Shaping a nanobody against the TrpR-related protein YerC/YecD

An arginine stands out on the helical site of our target, the TrpR-related protein YerC/YecD from Eubacteriales: the starting nanobody meets it with charge, hydrogen bonding and nonpolar packing at once. All structures and binding effects here are model predictions, not experimental findings.

Target sequence: MLKLFEVLARIDDEEECRALFEDLCTYAEIEKMEQRIACAQMLLDGETYNSIIEKTDISSATLSRVSRCIRHGSGGYSRVLAGLREEDDKC

Starting nanobody: QVQLQESGGGLVQAGGSLRLSCKASGIIFSILDMTWYRQAPGKERELVALIFSDGGTVTVDSVKGRFTISRDNVQNTVYLEMNNLKPEDTAVYYCNAIDLPRDAEYWGQGTQVTVSS

Here is the predicted structure of the unmutated complex.
């Protein structure tokens, strides 16, 4: 009776996480999620929208989706990604 | 039924100006992010400018300072004001709307812009 997020929250190994997502998702779905995560990190790093469009092949739909989530979403990009970057800074 | 209709294209001399319009119907316009793309013959469609529902804008470097995107939520219309036009700007210009709450994307039929030298 485990639900999706209960399962995901218990994974602490990258290789097991990759294996589960490869079974849950198509290759194209994973690629879209990778693009969204990259876009979110660039926006959180303070890159301008123009810079992101010029440096990458990210579509306007992806940029709109990620930008809206950062501005008005559930805070998943901001809290999760910001937390990971702070951990990396602690050496 | 959602429809986007572009207008304002045509033939113009180099250095001239045009204003493109895209009127949206069948949808709540104020929540849309609106985009202009263009496609020249034999080339891939490329992003020109984007305006978010909150009014923030993006303009690609090749047209920055010459093109301005704007929106009128009363008229349900997005505009692309094009100044100092160059022959390289010749393309079919497409209006695109992104409705994130409904996970939907809509396209217009396009309007031809031709810049003669």
């Amino acid at each position: 009776m485990l639900k999706l997020f209960e399962v995901l929250a218990r994974i602490d190994d990258e290789e097991e996480c990759r294996a589960l997502f490869e079974d849950l998702c198509t290759y194209a779905e994973i690629e879209k999620m990778e693009q969204r995560i990259a876009c979110a990190q660039m926006l959180l790093d303070g890159e301008t929208y123009n810079s992101i469009i010029e440096k990458t092949d990210i579509s306007s739909a992806t940029l709109s989706r990620v930008s809206r989530c950062i501005r008005h979403g559930s805070g998943g990009y901001s809290r999760v990604l910001a937390g990971l970057r702070e951990e990396d800074d602690k050496c | 039924q959602v429809q986007l209709q572009e207008s304002g294209g045509g033939l113009v001399q180099a250095g001239g100006s045009l204003r493109l319009s895209c009127k949206a119907s069948g949808i709540i316009f104020s929540i849309l992010d609106m985009t202009w793309y263009r496609q020249a013959p034999g080339k891939e469609r490329e992003l020109v400018a984007l305006i978010f529902s909150d009014g923030g804008t993006v303009t690609v470097d090749s047209v920055k300072g010459r093109f301005t995107i704007s929106r009128d939520n009363v008229q349900n219309t997005v505009y692309l004001e094009m100044n100092n036009l160059k022959p390289e700007d010749t393309a079919v210009y497409y209006c695109n709307a992104i409705d994130l709450p409904r996970d939907a994307e809509y396209w217009g039929q396009g309007t031809q812009v031709t810049v003669s030298s």

Numbering runs sequentially along each chain, without an antibody scheme. That arginine is target R68, which hydrogen-bonds to the backbone of binder I31, pairs with D33 and lies against L100. Nearby, target R65 and R71 pair with binder D103 and D54, while target Y49, I53 and L63 offer nonpolar surface beside S60 and S64. We compare each mutant with the reference, the best design so far.

1. What happens with I31→W in CDR1 and D103→Y in CDR3? Result: the mutant ranks lower. In the reference, the I31 backbone bonds to target R68 and D103 pairs with target R65. The mutant cannot be placed reliably, so the lost charge and added bulk are only suspects.

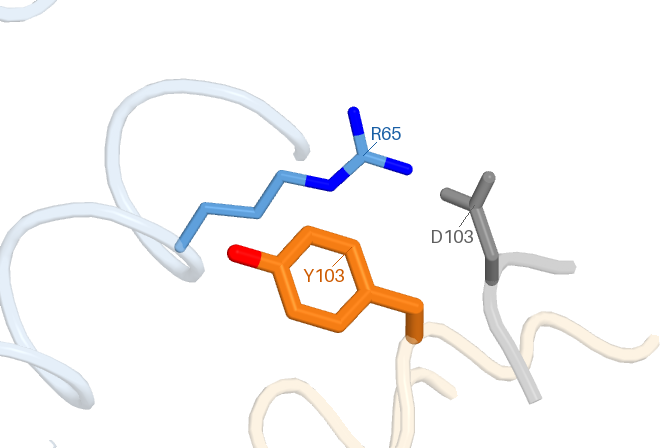
D103→Y beside target R65, with the old side chain gray, the new one orange and target residues blue. The close-ups each come from a single predicted structure, whose polar contacts are dashed; some don't hold up in repeat predictions, and the text doesn't count them.

2. How does CDR2 take L50→Y and F52→Y? Result: this is a poorer predicted binder. L50 touched target L63, and F52 lay against target Y49, S64, S67 and R71. No dependable binding mode emerges; perhaps the larger, more polar side chains fit badly here.

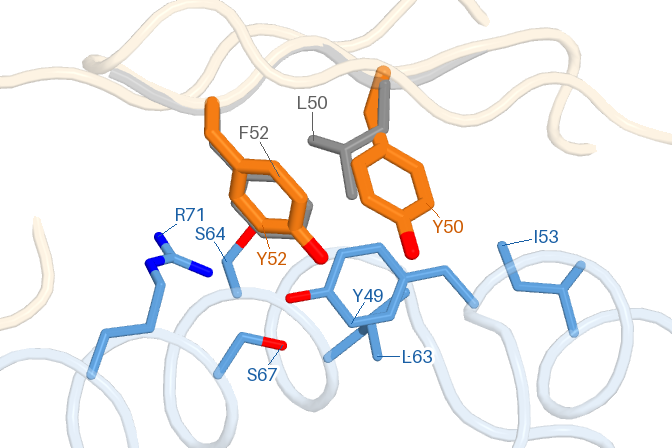
F52→Y and L50→Y, overlaid on the reference pose near target Y49, L63, S64 and R71.

3. What about L50→T with V58→I, also in CDR2? Result: it scores below the reference. L50 and V58 rested on target L63 and Y49, respectively. Threonine may fall short, or isoleucine may crowd, but the new arrangement is too uncertain to tell.

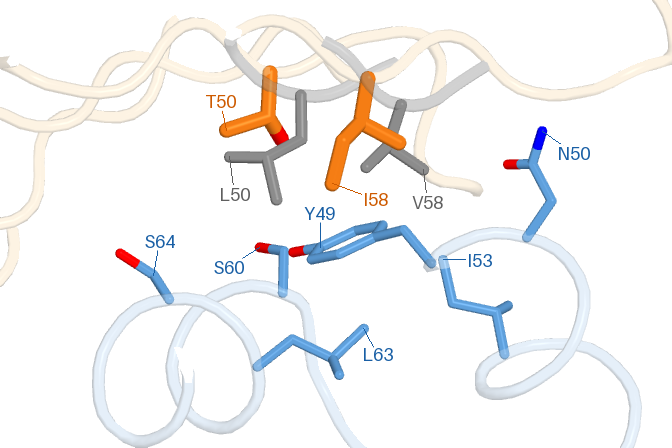
V58→I and L50→T near target Y49, I53 and L63.

4. Do L32→V in CDR1 and P101→D in CDR3 matter? Result: the pair is expected to reduce affinity. Neither original residue steadily touched the target, and the mutant has no trustworthy placement, so contacts do not explain the drop.

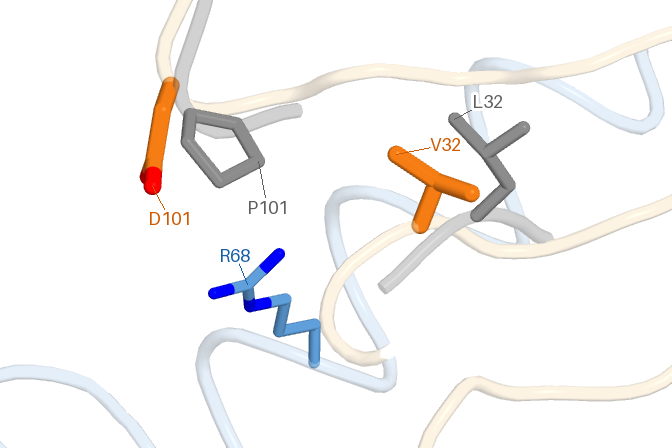
P101→D and L32→V with target R68.

5. Where do T35→M in CDR1 and D103→N take us? Result: the mutant is inferior by the score. T35 sat against target S60, and D103 formed a salt bridge with target R65. The new complex is unresolved, but as in mutant 1, removing that acid plausibly contributes.

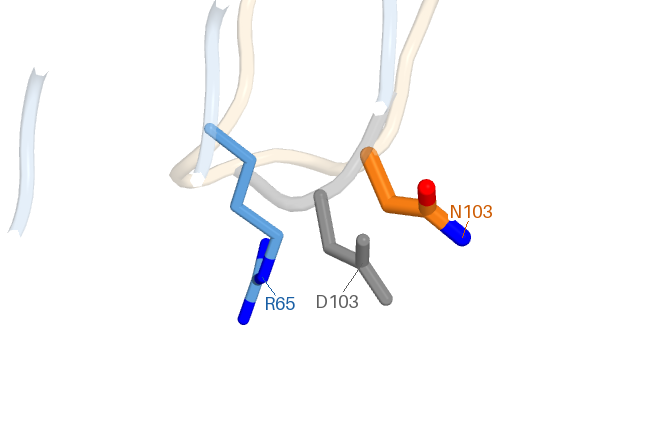
D103→N beside target R65.

6. What if we combine F52→N and V58→W? Result: this design ranks lower. Both original side chains leaned on target Y49, and their replacements cannot be located with confidence. Losing the ring at 52 or overfilling position 58 could be responsible.

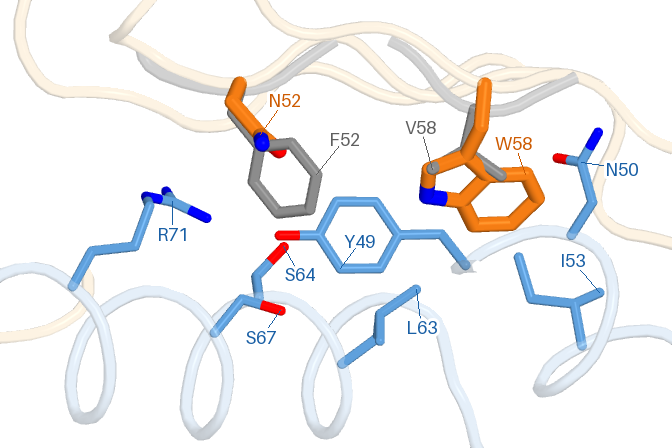
F52→N and V58→W, overlaid on the reference pose near target Y49, N50, L63 and R71.

7. How do I31→V, F52→A and the CDR3 mutation L100→I fare? Result: they score below the reference, still the starting design. I31 and L100 both met target R68, with L100 also covering target S64 and R65. No clear pose remains; removing the broad F52 ring is a likely cost, though it is not tested alone.

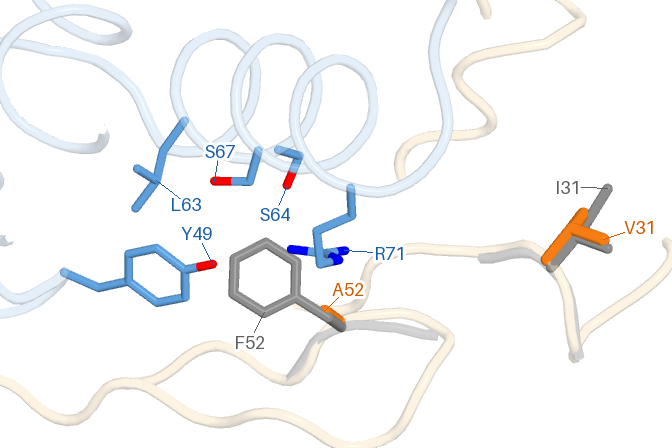
F52→A and I31→V, overlaid on the reference pose near target Y49, S64, S67 and R71.

8. What do you expect from S53→E and G56→L in CDR2? Result: the mutant ranks higher and becomes the reference. S53 only grazed target R68, whereas E53 lies along it, forms salt bridges with target R68 and R71, and hydrogen-bonds to target H72. L56 reaches target Y49, where glycine had no lasting contact. An acid among bases and a leucine on an aromatic ring both make sense, so either could help. Together they apparently outweigh F52 losing target S64 and binder I98 losing target S60.

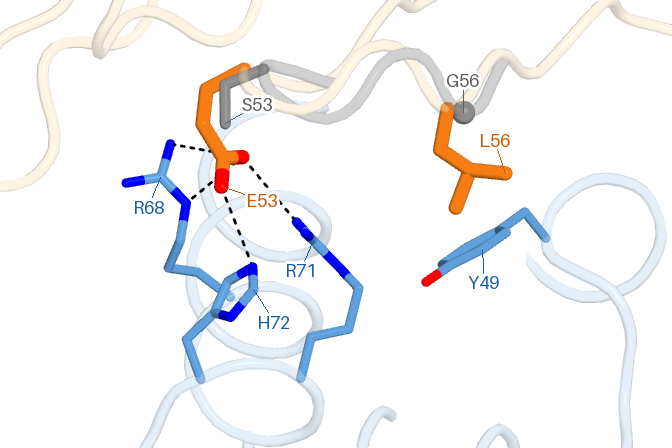
S53→E and G56→L with target Y49, R68, R71 and H72.

9. What follows from L32→A with L50→K? Result: we get a better predicted binder, and both mutations carry forward. Position 32 just brushes target R68, before and after. K50 trades leucine's contact with target L63 for hydrogen bonds to target S60 and S64. F52 takes over L63 and V58 gains target N50 and I53, while binder framework Y37 loses its hold on S60. Lysine's long reach to the serines may explain the gain, although A32 could contribute.

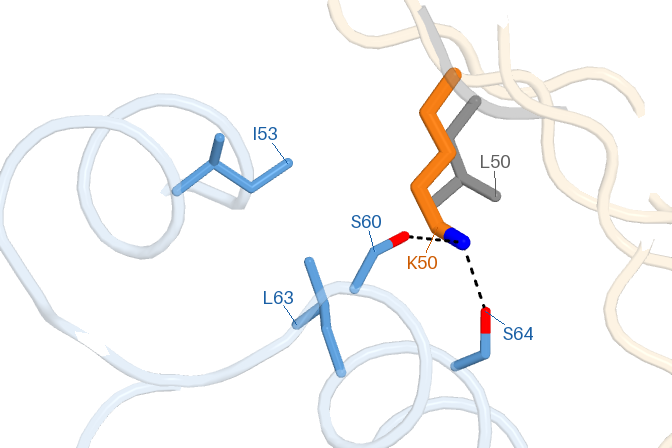
L50→K among target I53, S60, L63 and S64.

10. Do I31→D and P101→D shift the balance? Result: the mutant ranks about level, and the reference stays. D31 keeps the backbone bond to target R68 and adds a salt bridge, D101 finds no steady partner, and binder I98 slips off target S60. An extra charge pair evidently guarantees nothing.

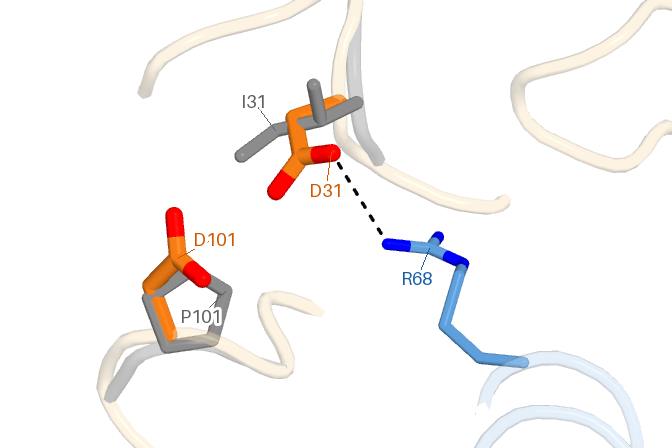
I31→D and P101→D with target R68.

11. And if P101→D comes with I28→T in CDR1? Result: the combination is inferior by the score. Neither position holds the target before or after. Binder V58 loses contact with target I53, but the contacts offer little explanation otherwise.

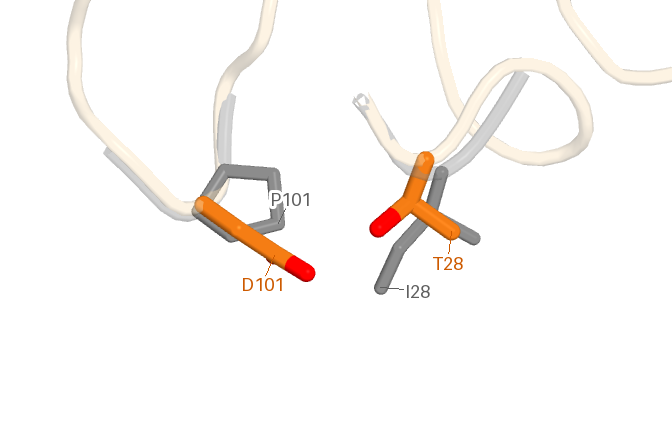
I28→T and P101→D, with no target residue close enough to draw.

12. What do D33→N in CDR1 and I98→K in CDR3 do? Result: they are expected to reduce affinity sharply. D33 bonded to target S64 and paired with R68, while I98 covered target S60, A61 and S64. No credible pose survives. Removing an acid and adding a base near the target's arginines probably works against the site's charge.

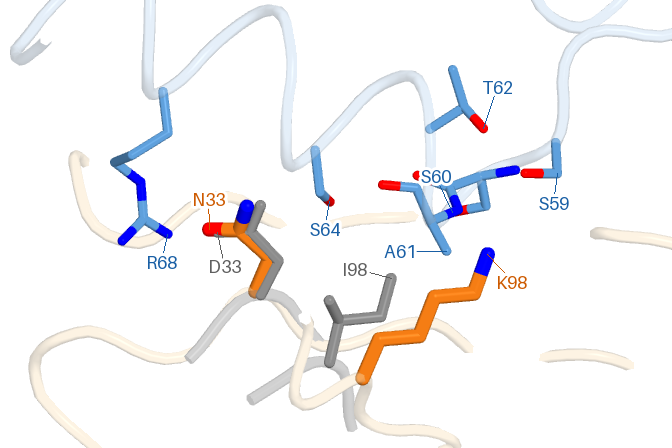
I98→K and D33→N, overlaid on the reference pose near target S60, A61, S64 and R68.

13. How do I31→D and P101→D behave alongside T57→P in CDR2? Result: this mutant scores above the reference and replaces it. D31 keeps just the backbone bond to target R68, and positions 57 and 101 still lack steady contacts. Elsewhere, K50 gains a hydrogen bond to the backbone of target S60, and binder framework D61 gains one to target N50. Only the proline separates this design from mutant 10, so it appears decisive here, perhaps by stiffening CDR2.

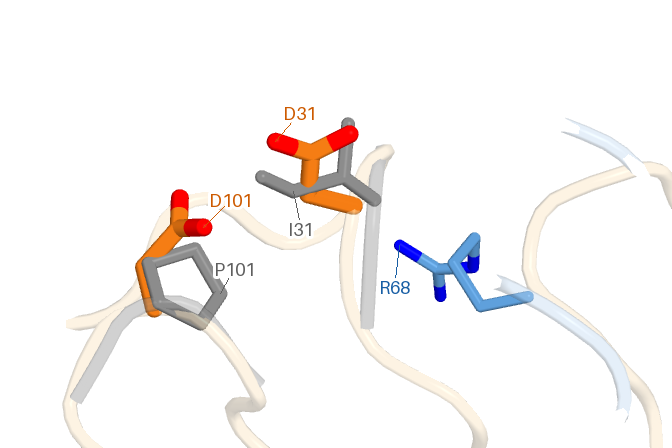
I31→D and P101→D shown with target R68.

14. What comes of F52→Y with I98→L? Result: the mutant ranks far lower. F52 nestled against target Y49 and L63, and I98 against target S60, A61 and S64. The new geometry is uncertain, but at least one position seems sensitive even to an added hydroxyl or a moved branch.

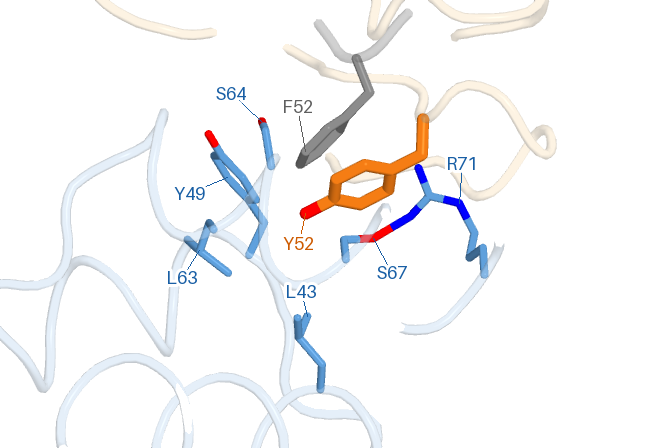
F52→Y near target L43, Y49, L63 and S67.

15. Where would you place D31→Y, D33→S and V58→W together? Result: they make a much poorer predicted binder. Both aspartates engaged target R68, and V58 touched target Y49 and N50. Without a reliable complex, we can only suspect lost negative charge or crowding by the new rings.

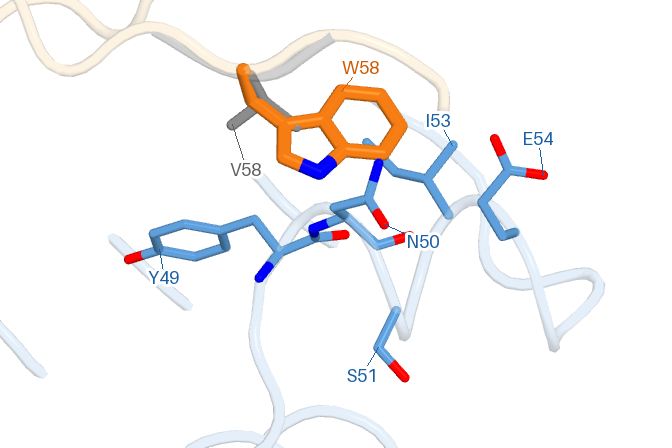
V58→W, overlaid on the reference pose near target Y49, N50, I53 and E54.

16. What about K50→S, F52→R and L100→W? Result: the design scores far below the reference. K50 bonded to the target serines, F52 covered nonpolar surface, and L100 lay against target S64, R65 and R68. No convincing placement appears; shorter reach, misplaced positive charge and extra bulk could each contribute.

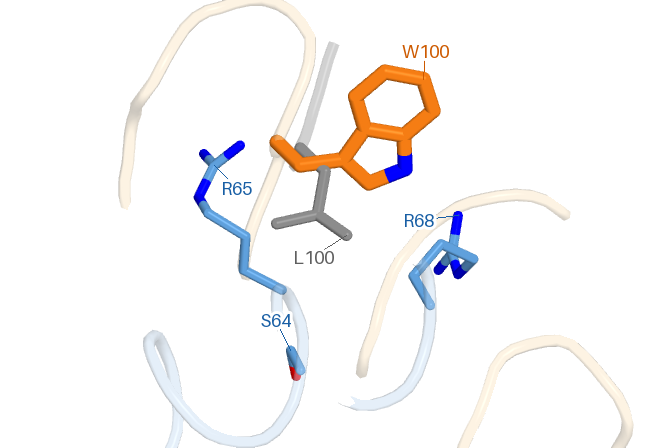
L100→W, overlaid on the reference pose near target S64, R65 and R68.

The overall best is mutant 13, carrying I31→D, L32→A, L50→K, S53→E, G56→L, T57→P and P101→D. It ranks far higher than the start, with a moderately confident predicted interface.

Final nanobody: QVQLQESGGGLVQAGGSLRLSCKASGIIFSDADMTWYRQAPGKERELVAKIFEDGLPVTVDSVKGRFTISRDNVQNTVYLEMNNLKPEDTAVYYCNAIDLDRDAEYWGQGTQVTVSS

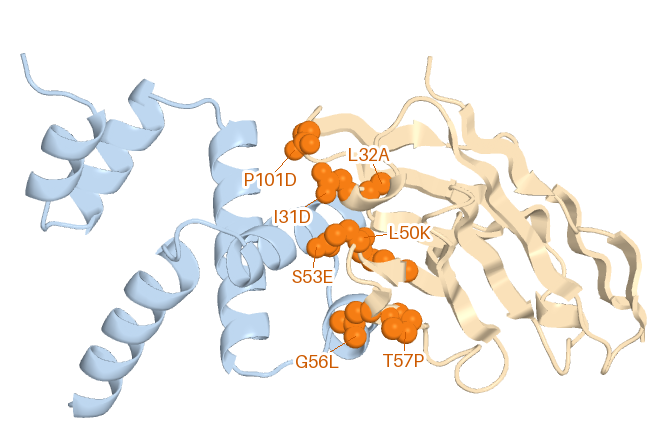
The final complex, with the target pale blue, the binder pale orange and side chains that differ from the start as orange spheres.

So what does this target want? The predictions favor acids facing its arginines: binder D33 at R68, E53 between R68 and R71, D54 at R71 and D103 at R65. They favor a long hydrogen-bond donor, K50, at target S60 and S64, and nonpolar F52, L56 and V58 around target Y49. Aliphatic I98 and L100 cover the target helix from S60 to R68, while P57 seems to help indirectly.

The predictions argue against removing the acids at binder positions 33 and 103, replacing F52 or I98 even conservatively, and putting tryptophan at 58 or 100. Each of these warnings comes from combined mutations, so the cost of any one remains an inference.